# Redesigning a minibinder against a gammaproteobacterial toxin

The binder covers a mostly helical surface of a toxin from Gammaproteobacteria, where acidic side chains flank a patch of nonpolar ones and the target's N-terminal strand runs alongside. Every structure and binding effect described here is computed, not measured.

Target sequence: MSRYRLAPAADQDIEAIATYTFETWGEQQTELYLDSLAKLFSTIAESPYLGRERKEIRSGIFSRNHQKHIIFYRVSEDWVEILRVLHHARDVEGAFE

Starting design, 88 residues: SDDDEERGERVIRRLIRLAERARDERGISEEEYEEAIELIRENARDIKKLSPPQALVLIKRFKVFVINPGLTADEFIRNVREFLRRAR

Predicted complex (target, then binder):
């Protein structure tokens, strides 16, 4: 059983990704990518400490790469909170201000 | 247009089938199933107005509900209502 939640900013990140993907590659690719993200979130929740801790951003923030995006999350006792889903070329530090 | 209405109807049918899968595959209660169906019906107009990428995100939320027993029906319903309110 995987337990994860999306922070509001991550939710908005995913909507922006869906819009961009749809405009660039169409419906099928968008559906496939959204499915792959959901599967990754579940995998993160099952084994959260396999990600890379990003202490340079803030203690307790972890990341996992997925294609052209980096998933940032934090771990609590009961669930994983997905904080952001950012393109890997983006200024990561600015996204956490 | 007829194409937009037809697309919206296809989204509605797909969401209903996913709610049925949550009942049949995940085993949510009949009451929880009826709540999910009522959620779709009460919001059908807003759902039909979603852009194609927004509709895909909504469909994905229903898929996650089918496969993730950690997501309660109450949390799911609340999340869908918030999504639709924001998408207006």
């Amino acid at each position: 059983m995987s337990r994860y939640r999306l922070a509001p900013a991550a939710d908005q990140d995913i909507e922006a990704i869906a819009t961009y993907t749809f405009e660039t590659w169409g419906e099928q690719q968008t559906e496939l990518y959204l499915d792959s993200l959901a599967k990754l979130f579940s995998t993160i929740a099952e084994s959260p400490y396999l990600g890379r801790e990003r202490k340079e951003i803030r203690s307790g923030i972890f990341s996992r790469n997925h294609q052209k995006h980096i998933i940032f999350y934090r771990v609590s006792e009961d669930w994983v909170e997905i904080l952001r889903v950012l393109h890997h070329a983006r200024d990561v530090e600015g996204a956490f201000e | 247009s007829d194409d937009d209405e037809e697309r919206g109807e296809r989204v509605i049918r797909r969401l209903i089938r996913l709610a049925e899968r949550a009942r049949d595959e995940r085993g949510i209660s009949e009451e929880e199933y009826e709540e999910a169906i009522e959620l779709i019906r009460e919001n059908a107009r807003d759902i039909k107005k979603l852009s194609p990428p927004q509709a895909l995100v909504l469909i994905k939320r229903f898929k996650v509900f089918v496969i993730n027993p950690g997501l309660t029906a109450d949390e799911f319903i609340r999340n869908v209502r918030e999504f639709l309110r924001r998408a207006r």

At the start, binder helix 3 lies across the target's helical surface, with salt bridges from helices 1 and 4 nearby. Each round modifies the incumbent, the best design so far, and changes always refer to binder residues.

## Round 1: F76L + E82R

F76 and E82, in helix 4, make no lasting contact with the target. Computed binding is essentially unchanged, and the starting design stays. R82 gains a salt bridge to target D11 while binder K63 loses its bridge to target D35, possibly an even trade.

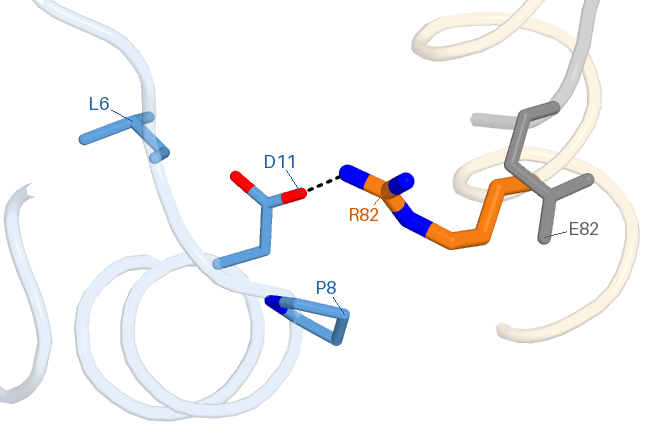
E82R near target L6, P8 and D11, with the old side chain gray, the new one orange and target residues blue. The close-ups each come from a single predicted structure, whose polar contacts are dashed; the text counts only contacts that most of the models share.

## Round 2: P53F + L56W + K60Q

Along helix 3, P53 rests on target A18, T19 and F22; L56 on F22, E27, T30 and E31; and K60 on L34, D35 and A38. The variant scores far below the incumbent. The binder repositions, with F53 against target I14, E15 and L34, and W56 against E31, L34 and A38. The large rings probably do not fit the original arrangement.

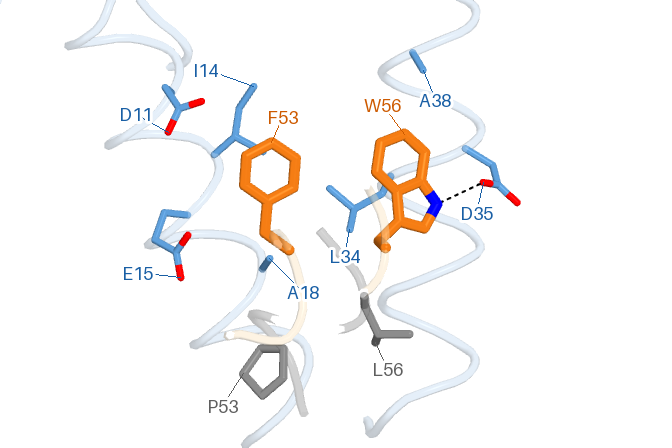
L56W and P53F with target I14, E15, L34, D35 and A38.

## Round 3: P53Y + L56R + G70V

P53 and L56 both lean on target F22, while loop residue G70 grazes target M1. Computed binding goes down sharply. The variant cannot be placed reliably, so its contacts are unknown; a tyrosine may be too bulky for the proline's site.

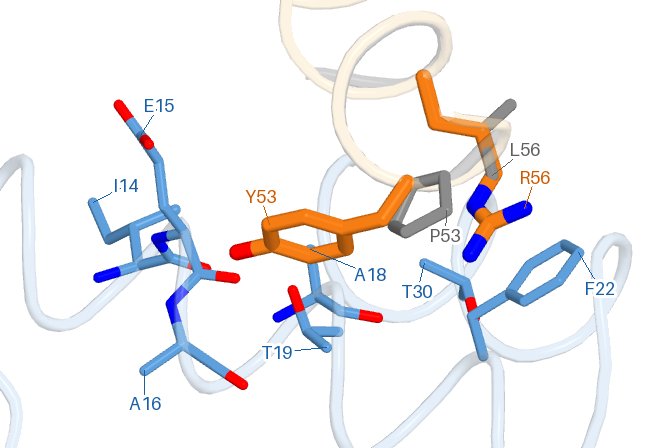
L56R and P53Y overlaid on the earlier design's pose, near target A18, T19, F22 and T30.

## Round 4: R14K + K63N + R86H

The old residues all form salt bridges: R14 (helix 1) to target E31, K63 (helix 3) to D35, and R86 (helix 4) to D11 and E15. The set is predicted to impair binding. None of these bridges survives, even with lysine at 14, suggesting that reach matters as well as charge.

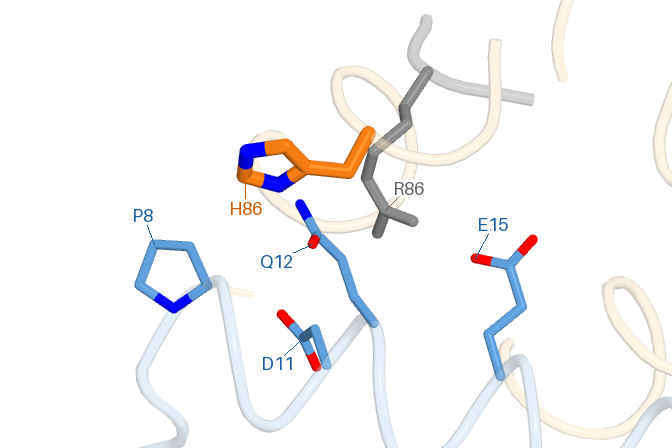
R86H with target P8, D11, Q12 and E15.

## Round 5: P52L + P53L + R86L

Both helix 3 prolines touch target F22, and R86 pairs with target D11 and E15. The predicted effect is strongly negative. No dependable binding arrangement emerges. Added bulk, lost proline rigidity and lost charge could each contribute.

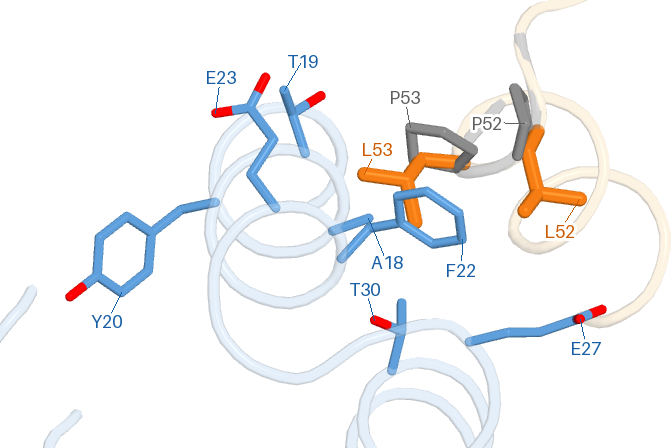
P53L and P52L superimposed on the earlier design's pose, near target A18, T19, F22 and E27.

## Round 6: A36L + K60Q + L71M

A36 in helix 2 and L71 in the loop lack steady target partners; K60 lies against target L34 and A38 and bridges to D35. Computed binding goes up, and this variant becomes the incumbent. Q60 keeps only L34. Elsewhere, binder V57 and R61 engage target E15, and binder N68 hydrogen-bonds to the backbone of target Y4. These gains may outweigh the bridges lost by K60 and R86, though no single change can be credited.

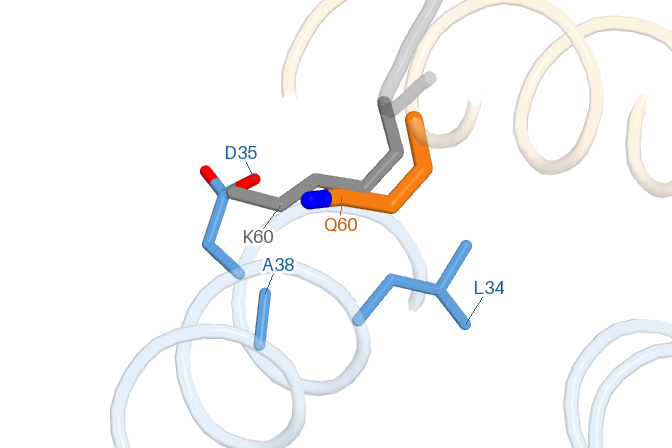
K60Q with target L34, D35 and A38.

## Round 7: R61N + E75V

R61 in helix 3 pairs with target D11 and E15, and E75 in helix 4 with target R5. The variant scores level with the incumbent, which stays. Neither replacement holds a contact. These bridges appear dispensable, perhaps because pairing exposed charges barely repays the cost of displacing water.

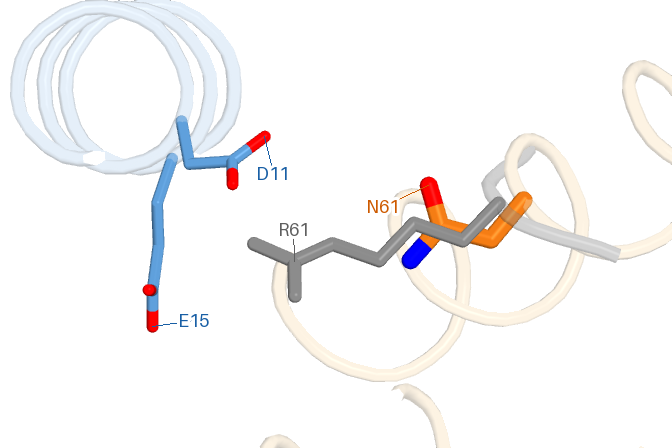
R61N with target D11 and E15.

## Round 8: L56F + N68S

L56 sits against target E27, T30 and E31, and loop residue N68 hydrogen-bonds to target Y4. The pair is predicted to destabilize the complex severely. F56 trades E31 for F22, S68 loses the hydrogen bond, and binder V57 and R61 release target E15. Either change could be disturbing how helix 3 sits.

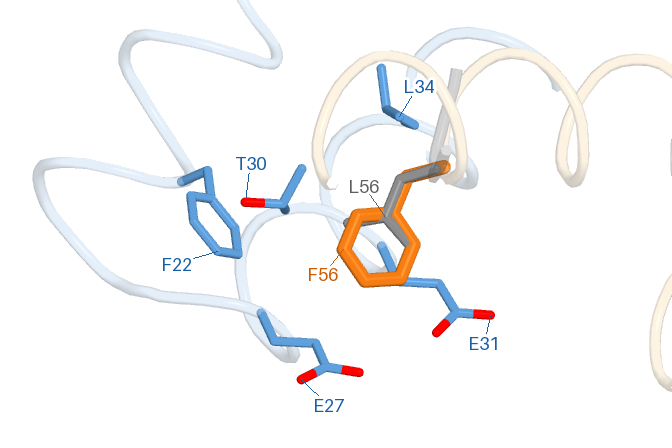
L56F with target F22, E27, T30 and E31.

## Round 9: L56K + K63H

L56 covers target E27, T30 and E31, while K63 bridges to E31 and D35. Computed binding goes far down. In a shifted pose, K56 touches target F22, and H63 hydrogen-bonds to target D35. Histidine, usually uncharged, is probably a poor substitute between these acids.

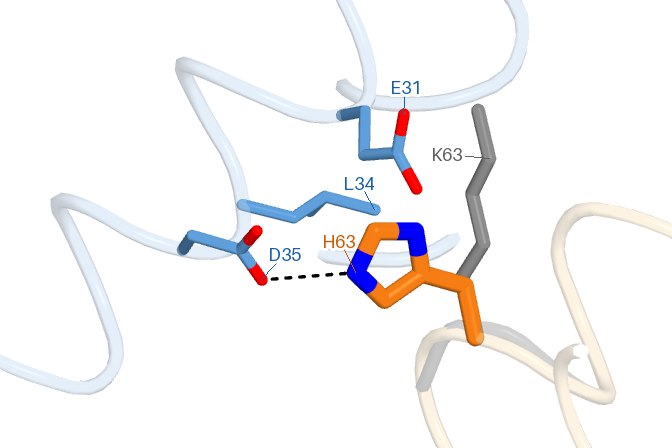
K63H near target E31, L34 and D35, with the old binder overlaid on the new pose.

## Round 10: P53S + L56G

P53 nestles against target A18, T19 and F22, and L56 against E27, T30 and E31. These changes are predicted to impair binding greatly. The binder's placement becomes uncertain. Both remove nonpolar surface, and glycine may also loosen helix 3.

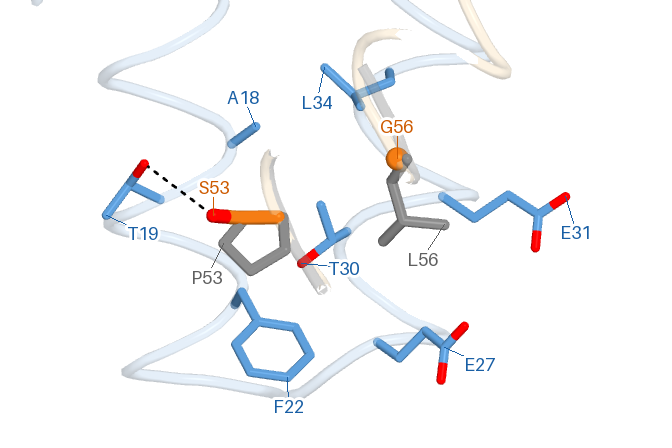
P53S and L56G with target A18, T19, F22, E27, T30 and E31.

## Round 11: P69D + E82R

Loop residue P69 only brushes target R3, and E82 has no steady partner. The predicted effect is positive, and both changes are carried forward. Neither new residue holds a target contact, so the contacts do not explain the gain.

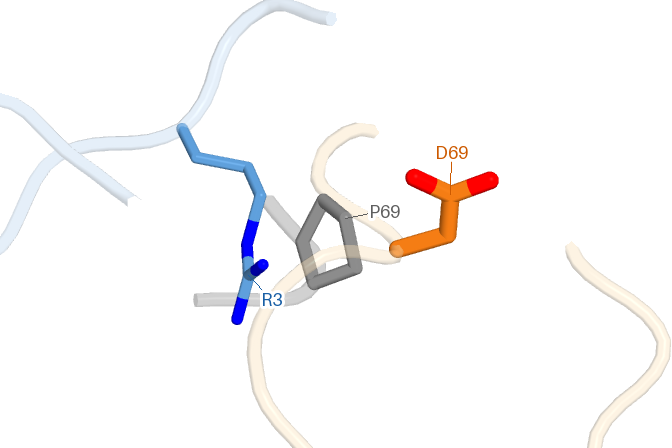
P69D with target R3.

## Round 12: R7H + P52T + P53A

R7 in helix 1 has no regular target contact; P52 touches target F22, and P53 touches A18, T19 and F22. Computed binding holds steady, and the incumbent remains. T52 meets target F22 and E27, while A53 keeps A18 and T19. Compact residues that preserve this packing seem able to replace the prolines.

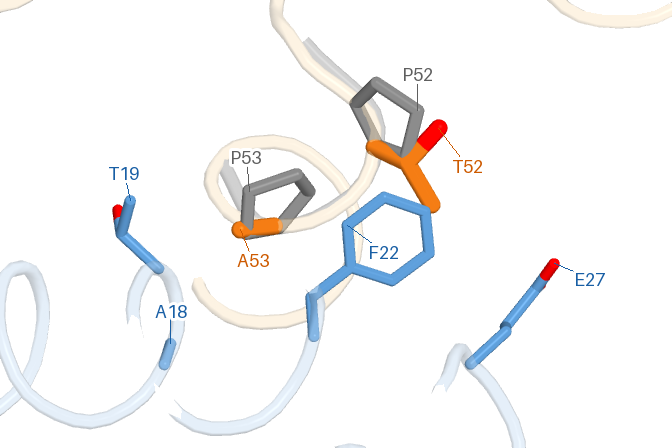
P53A and P52T with target A18, T19, F22 and E27.

## Round 13: Q60K + V64M + R86M

Q60 rests on target L34, V64 in helix 3 skims Y4 and A38, and R86 pairs with D11 and E15. The result scores far below the incumbent. K60 regains its bridge to target D35, but M86 cannot form one, and binder R14 and K63 lose theirs to target E31 and D35, respectively. The two lysines may compete for D35, although losing R86 could also explain the drop.

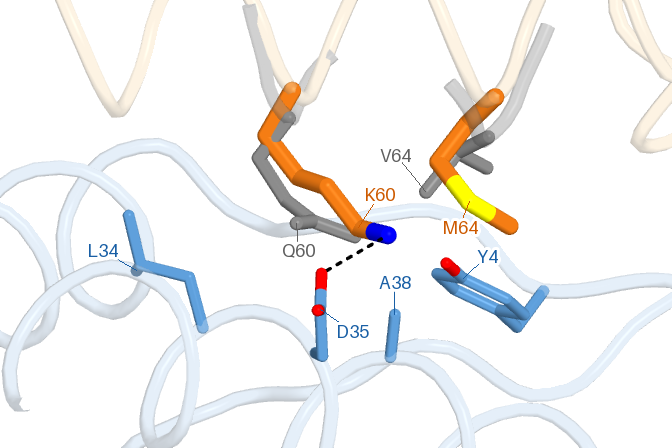
Q60K and V64M with target Y4, L34, D35 and A38.

## Round 14: D24N + L56K

D24 in helix 1 makes no persistent contact, and L56 lies on target E27, T30 and E31. The predicted effect is negative. K56 forms salt bridges to both glutamates, yet these apparently fail to replace leucine's nonpolar fit. A contribution from D24N cannot be excluded.

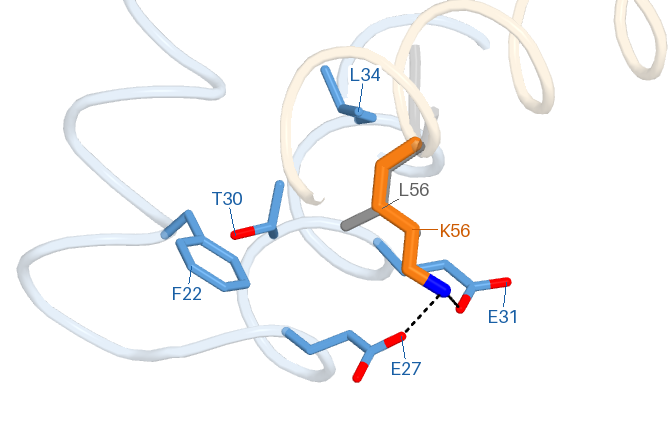
L56K with target F22, E27, T30 and E31.

## Round 15: Q60V + D74E

Q60 touches target L34, while D74 in helix 4 has no stable partner. The pair is predicted to stabilize the complex and joins the incumbent. V60 contacts both L34 and D35, and binder N68 gains a hydrogen bond to target S42. A compact nonpolar residue plausibly suits L34, though E74, still without a partner, could help indirectly.

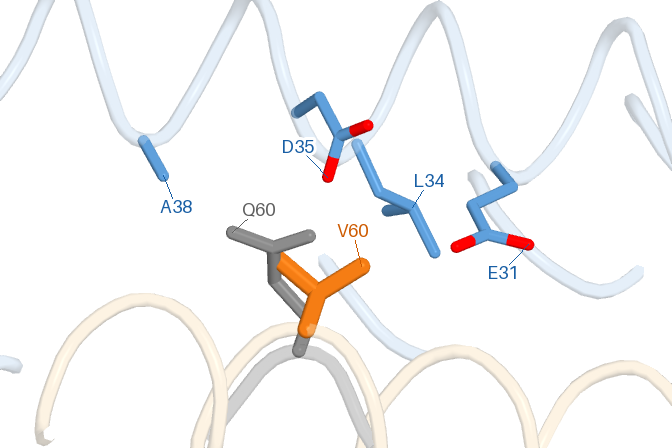
Q60V with target E31, L34, D35 and A38.

## Round 16: R14Q + V64G + R86L

R14 bridges to target E31 and R86 to E15, while V64 lightly touches Y4 and A38. Computed binding goes down steeply. None of the replacements engages the target, and binder N68 loses its hydrogen bonds to target S2 and S42. Lost charge pairing and a more flexible helix 3 are both plausible causes.

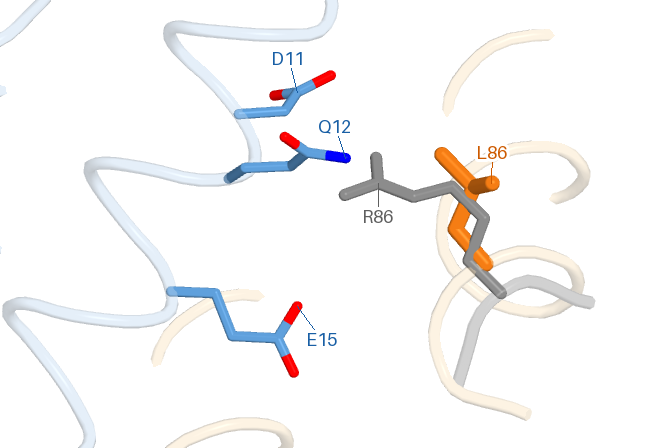
R86L with target D11, Q12 and E15.

## The resulting design

The best design is that of round 15. It carries A36L + K60V + P69D + L71M + D74E + E82R relative to the start, with far better computed binding and a confidently predicted interface.

Final sequence: SDDDEERGERVIRRLIRLAERARDERGISEEEYEELIELIRENARDIKKLSPPQALVLIVRFKVFVINDGMTAEEFIRNVRRFLRRAR

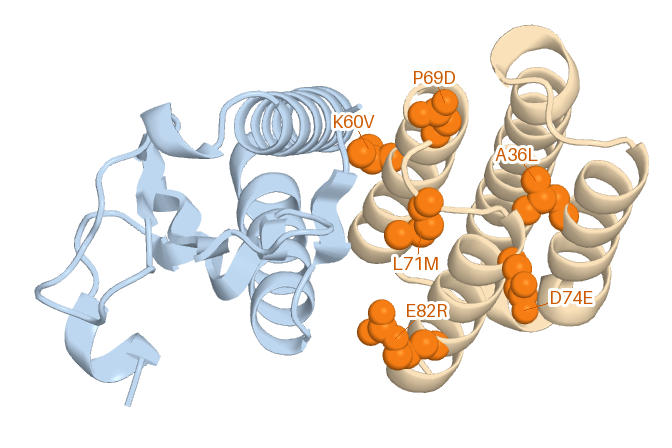
The final complex, with the target pale blue, the binder pale orange and side chains that differ from the start as orange spheres.

## What this target wants from a binder

The predictions favor a closely fitting helix 3, though changes come in groups, so individual preferences are inferences. Compact residues at 52 and 53, either two prolines or threonine and alanine, suit target A18, T19 and F22. Leucine is preferred at 56, against target E27, T30 and E31. Position 60, over target L34, does best uncharged, with valine in the best design.

Around this core, the predictions favor long, positive side chains: binder R14 for target E31, K63 for E31 and D35, and R86 for E15. The binder loop around N68 adds hydrogen bonds to the target's N-terminal segment, whereas the salt bridges of binder R61 and E75 appear optional.

The predictions argue against bulky residues at 53, against aromatic, positive or glycine replacements at 56, and against giving up R14, K63 or R86. A nearby target acid is not reason enough to add a lysine: at 56 and 60, variants that gain salt bridges still lose computed binding.